# Redesigning a minibinder for an outer membrane protein

A tyrosine stood out on this target, an outer membrane protein, or possibly one domain of it. The residue sat on a helix among leucines and lysines, near a proline-containing loop, and offered both a ring to lean against and a hydroxyl for hydrogen bonding.

Target sequence: MKKLFTILTLFISITAFSQDPFLQKSNLEAKKEAIKLTDRYNRELALSGDQILLFQQKVEEFLIRRQEIEAAGFTGKLKLDQLYKNQQEETADMQDILTHQQLQVYKQVKPEIQPLEIVKEKAKKDD

Starting minibinder, 79 residues: SDEDKWQARELLTYGKNFARMAKELAPGNKKIHKKVDRILKKIKRKVKKGLKTGKNLEQVVKEVFDLVAQLFDIAEENA

Every structure and binding outcome here was computed, and none was measured.

In the starting model, the binder's first helix ran past the target's Tyr84, Pro111 and the loop around Leu116 and Ile118. Its third helix covered the target's stretch from Gly76 to Tyr84. A script made each variant from the best design so far, called the reference, and the two were then compared.

## Variant 1: Trp6 to Thr, Glu10 to Phe, Asp66 to Arg

Looking at threonine in place of Trp6, phenylalanine in place of Glu10 and arginine in place of Asp66, the predicted binding verdict was strongly unfavorable. The binder could not be placed reliably. Its Glu10 had hydrogen-bonded to the target's Tyr84, and its Asp66 had paired with target Lys77, while Trp6 had no regular partner. Losing either polar interaction may have hurt.

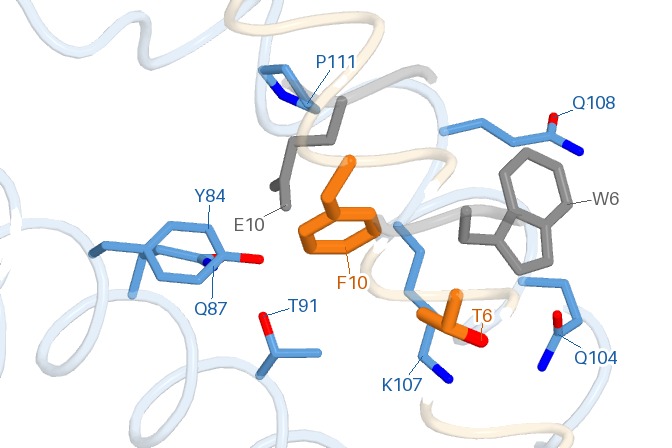
Phenylalanine in place of Glu10 and threonine in place of Trp6, with old side chains gray, new ones orange, and target residues including Tyr84 and Pro111 blue. These views use one predicted model apiece and draw its polar contacts as dashes; the discussion ignores those that don't recur across predictions.

## Variant 2: Phe65 to Ser, Val68 to Ala

Serine in place of Phe65 and alanine in place of Val68 were predicted to be unfavorable for binding. From the third helix, Phe65 had rested against the target's Lys77, Leu80, Asp81 and Tyr84, and little serine held none of them. Position 68 only grazed target Leu80 either way, making the missing ring the likelier cause.

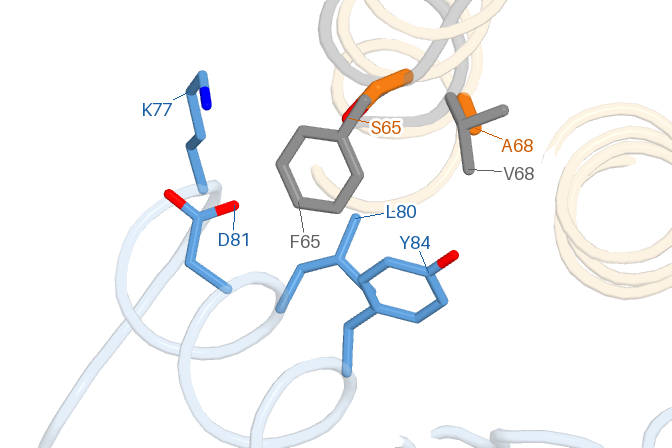
Serine in place of Phe65 and alanine in place of Val68, with target Lys77, Leu80, Asp81 and Tyr84.

## Variant 3: Leu25 to Phe

The variant with phenylalanine in place of Leu25 was a keeper, predicted to bind better. Late in the first helix, leucine had only brushed the target's Lys120, whereas the larger ring settled against target Ile118. That hydrophobic contact apparently outweighed the binder's Ala75 losing touch with the same isoleucine. Phe25 was carried forward.

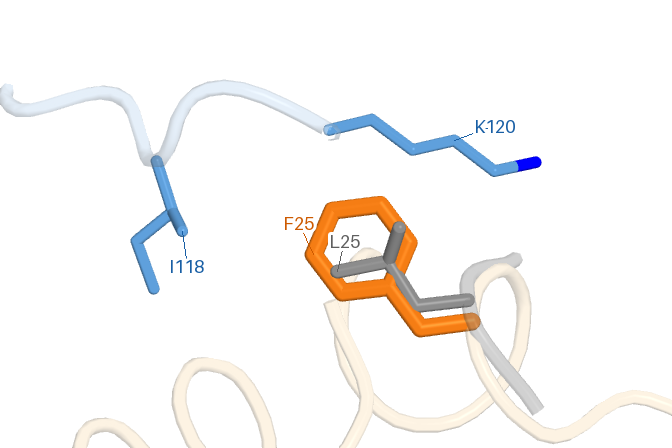
Phenylalanine in place of Leu25, with target Ile118 and Lys120.

## Variant 4: Phe65 to Ile

For isoleucine in place of Phe65, the computed verdict was unfavorable. The ring's broad contact with the target helix shrank to a glancing touch on Tyr84. Isoleucine is hydrophobic too, so this lone replacement suggested that the position also needed reach and a flat face.

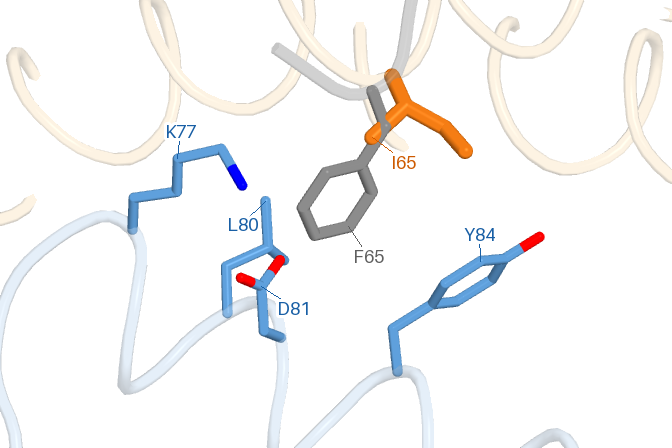
Isoleucine in place of Phe65, with target Lys77, Leu80, Asp81 and Tyr84.

## Variant 5: Gln7 to Glu, Phe18 to Tyr

Glutamate in place of Gln7 and tyrosine in place of Phe18 made predicted binding much worse. Both gained hydrogen bonds to the target, Glu7 with Gln88 and Tyr18 with the backbone of Glu117. However, the ring left target Leu116, and the binder's Glu10 let go of target Tyr84. The new bonds may have come at the expense of a better fit.

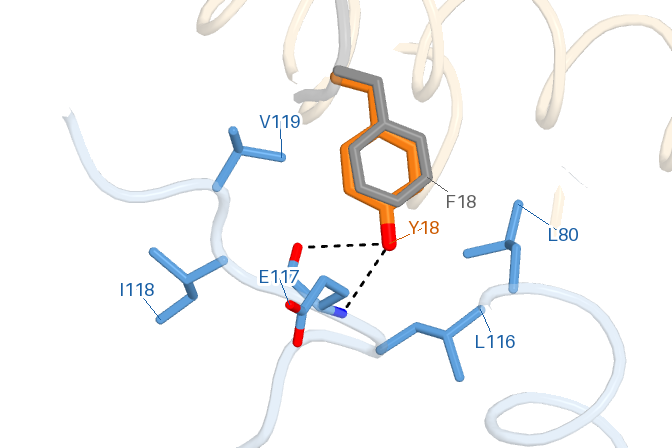
Tyrosine in place of Phe18, with target Leu80, Leu116, Glu117 and Val119.

## Variant 6: Glu10 to Ala, Tyr14 to Trp, Phe65 to Asn

The variant with alanine in place of Glu10, tryptophan in place of Tyr14 and asparagine in place of Phe65 was one to drop, with far weaker modelled binding. Ala10 could not hydrogen-bond to the target's Tyr84, and Asn65 scarcely reached that ring. Trp14 kept target Tyr84 and Leu116 but lost Pro111. Any of these losses could have contributed.

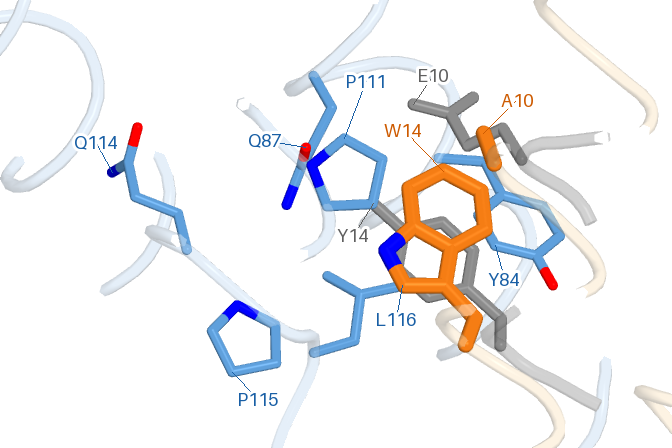
Tryptophan in place of Tyr14 and alanine in place of Glu10, with target Tyr84, Pro111 and Leu116.

## Variant 7: Glu24 to Gln

With glutamine in place of Glu24, the predicted verdict was neutral. Neither side chain engaged the target from this first-helix position, so removing the charge probably had little to act on. The reference stayed as it was.

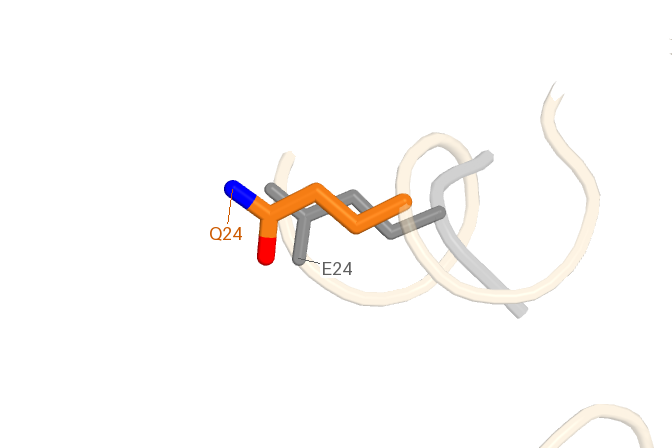
Glutamine in place of Glu24, with no target residue near enough to draw.

## Variant 8: Asp4 to Leu, Phe25 to Tyr

Leucine in place of Asp4 and tyrosine in place of Phe25 had essentially no effect on computed binding. Position 4 remained out of contact, and Tyr25 lay against the target's Ile118 as phenylalanine had. Either ring seemed to serve, and neither replacement was kept.

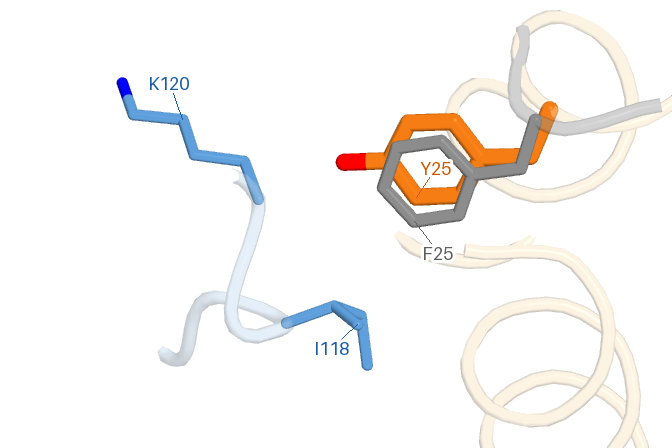
Tyrosine in place of Phe25, with target Ile118 and Lys120.

## Variant 9: Glu10 to Asp, Phe25 to Tyr

The variant with aspartate in place of Glu10 and tyrosine in place of Phe25 brought no predicted gain or loss. The shorter acid still hydrogen-bonded to the target's Tyr84 but no longer reached Pro111. Tyr25 added a bond to target Ile118's backbone and contact with Lys120, while the binder's Glu3 lost its salt bridge to target Lys107. These shifts may have cancelled, and the reference stood.

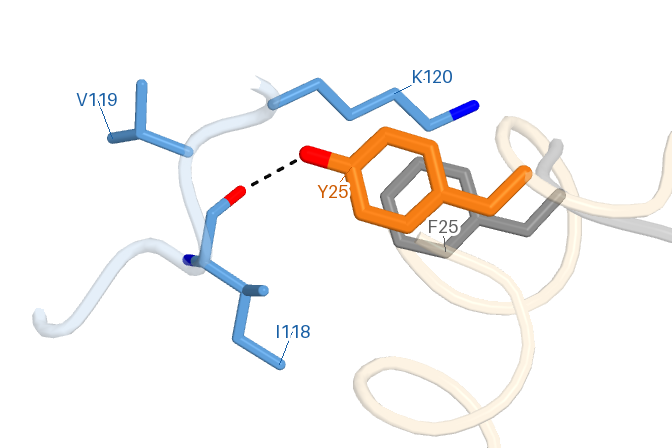
Tyrosine in place of Phe25, with target Ile118, Val119 and Lys120.

## Variant 10: Phe65 to Val, Val68 to Ser, Glu76 to Asp

Looking at valine in place of Phe65, serine in place of Val68 and aspartate in place of Glu76, the modelled verdict was strongly unfavorable. Asp76 preserved the bond to target Gly76's backbone and the salt bridge to target Lys79, and Ser68 still skimmed target Leu80. Val65 lost steady contact altogether, making it the leading suspect among these third-helix replacements.

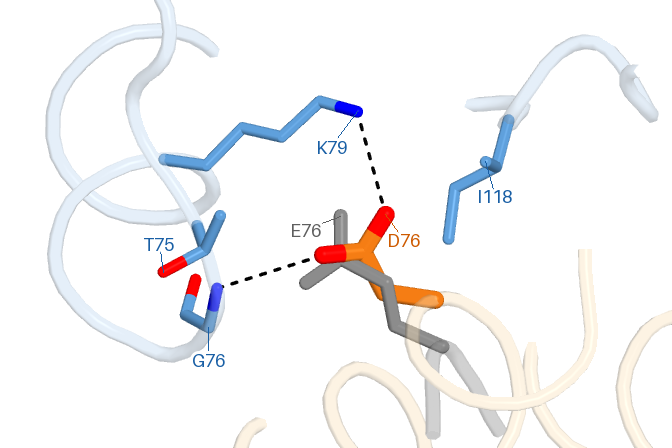
Aspartate in place of Glu76, with target Gly76, Lys79 and Ile118.

## Variant 11: Tyr14 to Leu, Phe18 to Met, Ala79 to Gln

Leucine in place of Tyr14, methionine in place of Phe18 and glutamine in place of Ala79 weakened predicted binding. Tyr14 had spanned the target's Tyr84, Pro111 and Leu116, but leucine merely grazed Leu80. Met18 traded target Leu80 and Leu116 for Ile118, and the binder's terminal residue stayed peripheral. The first helix's central rings probably filled this surface better than their aliphatic substitutes.

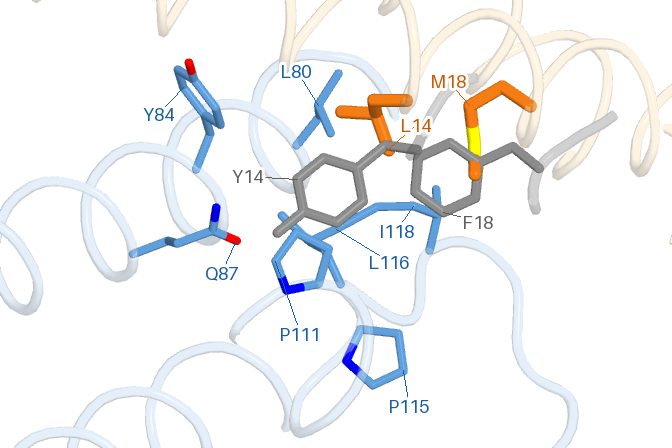
Leucine in place of Tyr14 and methionine in place of Phe18, with target Leu80, Tyr84, Pro111, Leu116 and Ile118.

## Variant 12: Leu11 to Trp

The variant with tryptophan in place of Leu11 was dropped, as it was predicted to bind worse. Tryptophan kept leucine's contact with the target's Tyr84 and also reached Leu80, but the binder's Phe65 lost its own contact with that tyrosine. The bulky indole may have crowded a useful neighbor.

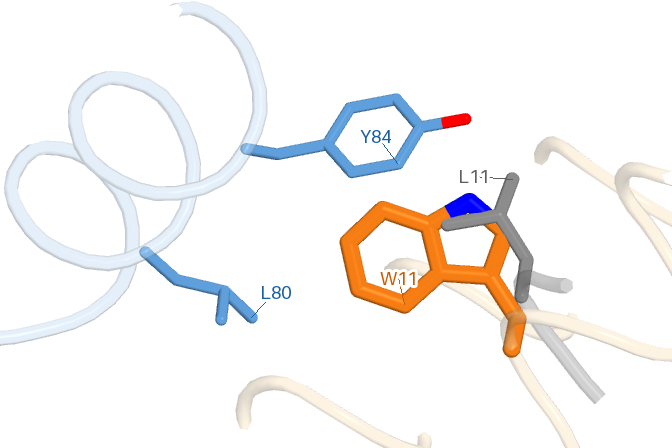
Tryptophan in place of Leu11, with target Leu80 and Tyr84.

## Variant 13: Gln7 to Thr, Glu10 to Val, Glu76 to Asn

For threonine in place of Gln7, valine in place of Glu10 and asparagine in place of Glu76, the computed verdict was strongly unfavorable. No trustworthy arrangement emerged, leaving only the old contacts as clues. Gln7 had been marginal, but valine could not reproduce the hydrogen bond to target Tyr84, nor neutral asparagine the salt bridge to target Lys79.

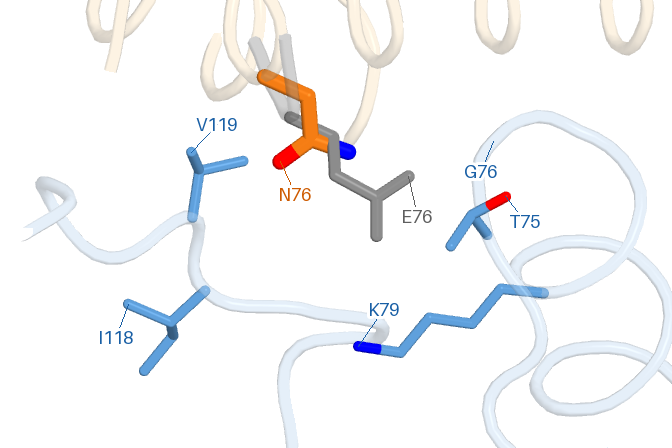
Asparagine in place of Glu76, with target Gly76, Lys79 and Ile118.

## Variant 14: Asp66 to Arg, Phe72 to Val

Arginine in place of Asp66 and valine in place of Phe72 sharply reduced expected binding. The charge reversal removed the salt bridge to the target's Lys77. Further along the third helix, valine kept target Gly76 and Ile118 but fell short of Lys79 and Leu80, and the binder's Met21 also lost its loop contacts. The effects of charge and size could not be separated.

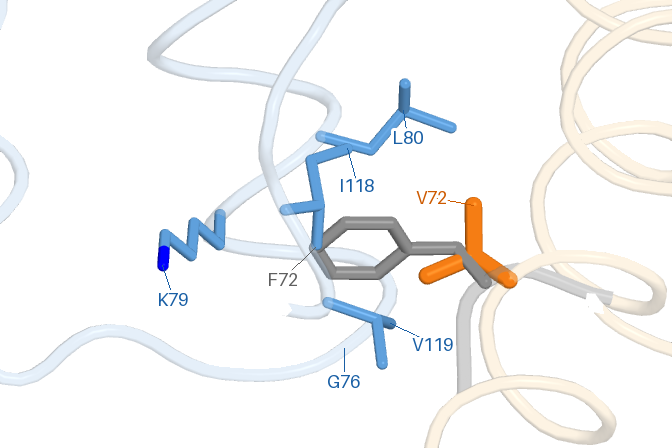
Valine in place of Phe72, with target Gly76, Lys79, Leu80 and Ile118.

## Variant 15: Gln7 to Arg, Met21 to Glu

The variant with arginine in place of Gln7 and glutamate in place of Met21 was a keeper, with better predicted binding. Long Arg7 turned a faint touch on the target's Gln88 into close contact and a hydrogen bond. Glu21 retained methionine's contacts with target Glu117 and Ile118 and bonded to the latter's backbone. Together, the gains apparently outweighed the like charge of nearby Glu117. Both replacements entered the reference.

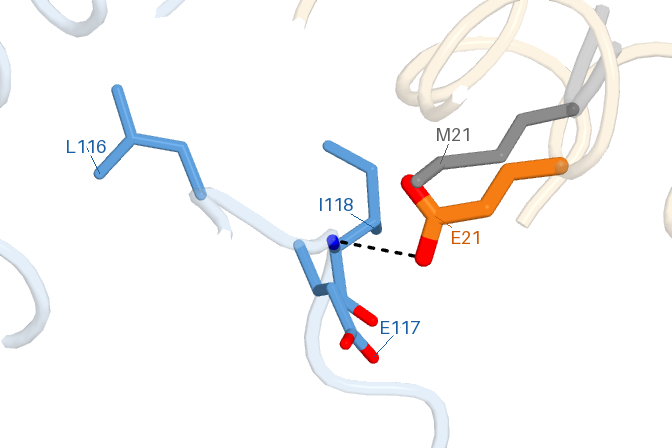
Glutamate in place of Met21, with target Leu116, Glu117 and Ile118.

## Variant 16: Lys42 to Glu

With glutamate in place of Lys42, the modelled verdict was neutral. This second-helix position had no lasting target partner with either charge. A hydrogen bond between the binder's Tyr14 and the target's Gln87 disappeared without evident cost. The reference kept its lysine.

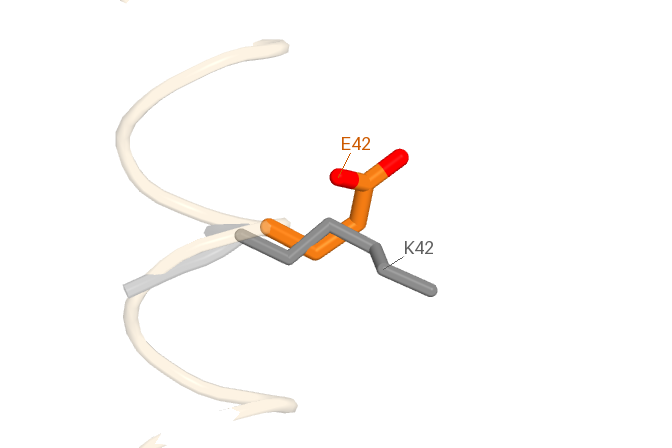
Glutamate in place of Lys42, with no target residue close enough to show.

## Variant 17: Phe18 to Ala, Ala79 to Ser

Alanine in place of Phe18 and serine in place of Ala79 were predicted to be very unfavorable. The binder's position on the target became uncertain. Ala79 had hardly reached the target, whereas Phe18 had nestled against its Leu80 and Leu116, so trimming that ring to a methyl group plausibly hollowed out the interface.

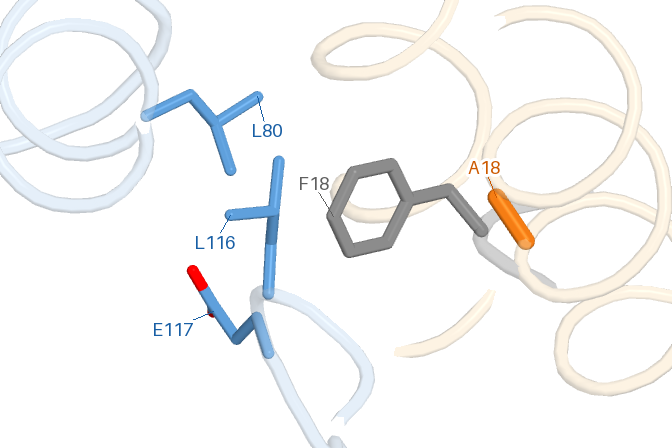
Alanine in place of Phe18, with target Leu80, Leu116 and Glu117.

## Variant 18: Arg7 to Leu, Phe25 to Thr, Val68 to Leu

The variant with leucine in place of Arg7, threonine in place of Phe25 and leucine in place of Val68 was one to drop, expected to bind far worse. It gave no dependable model of the complex. Possible causes included losing the bond to target Gln88, removing the ring against target Ile118 and Lys120, and adding bulk near target Leu80.

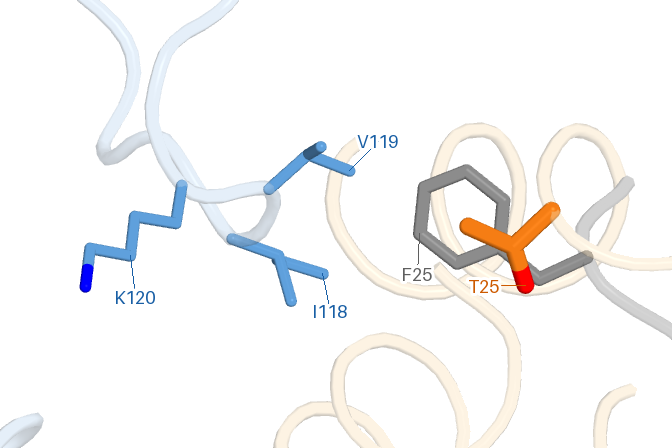
Threonine in place of Phe25, with target Ile118, Val119 and Lys120.

## Variant 19: Glu3 to Asp, Thr13 to Ile, Phe65 to Tyr

Looking at aspartate in place of Glu3, isoleucine in place of Thr13 and tyrosine in place of Phe65, the predicted verdict was favorable. Asp3 restored a salt bridge to the target's Lys107 that Glu3 no longer made, and Ile13 reached target Glu112 as well as Pro111. Tyr65 kept a ring against target Lys77, Leu80 and Tyr84 while hydrogen-bonding to Asp81's side chain and backbone. The binder's Asp66 lost its salt bridge. All three replacements were kept, though none could be credited alone.

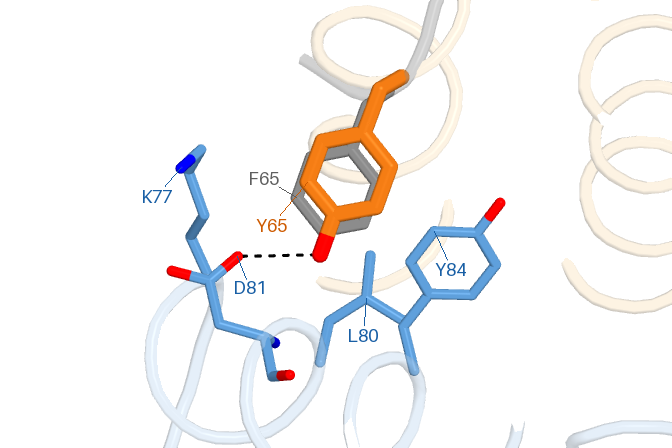
Tyrosine in place of Phe65, with target Lys77, Leu80, Asp81 and Tyr84.

## The resulting design

Variant 19 was the best overall, predicted to bind far better than the start and with a confidently modelled interface. It carried Asp3, Arg7, Ile13, Glu21, Phe25 and Tyr65, although Arg7 no longer showed its contact with target Gln88.

Final sequence: SDDDKWRARELLIYGKNFAREAKEFAPGNKKIHKKVDRILKKIKRKVKKGLKTGKNLEQVVKEVYDLVAQLFDIAEENA

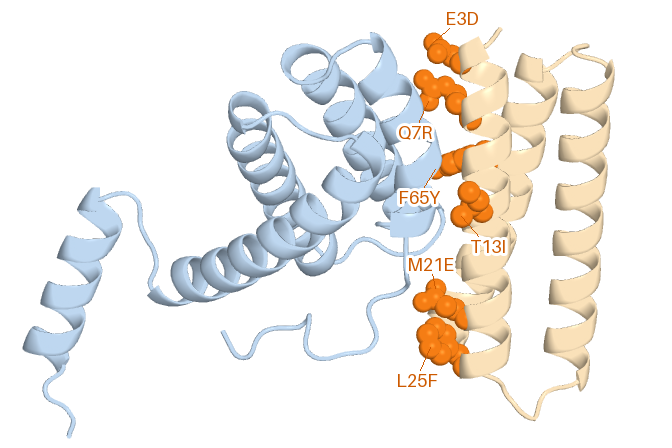
The whole final complex, with the target pale blue, the binder pale orange and side chains that differ from the start as orange spheres.

## What this target wanted from a binder

The predictions favored aromatic rings over the target's Leu80, Tyr84, Leu116 and Ile118. Single replacements gave the clearest evidence: phenylalanine beat isoleucine at binder position 65 and leucine at 25, and in combined variants tyrosine also suited both. The binder's Tyr14, Phe18 and Phe72 appeared to complete this core, although each was changed only alongside other residues.

Around the core, the favored designs had an acid at position 10 for target Tyr84, and acids at 3 and 76 for target Lys107 and Lys79. Glutamate at 21, bonded to the target loop's backbone, arrived in an improved variant, as did arginine at 7 and isoleucine at 13. Positions 4, 24 and 42 seemed indifferent to the replacements tried.

The predictions argued against shrinking the core rings, putting tryptophan at 11, and combinations that made position 10 nonpolar or put arginine at 66. Extra hydrogen bonds were no guarantee. Tyrosine at 18 accompanied shifted contacts and a large predicted loss, while tyrosine at 65 accompanied a gain and left most of its ring's contacts in place.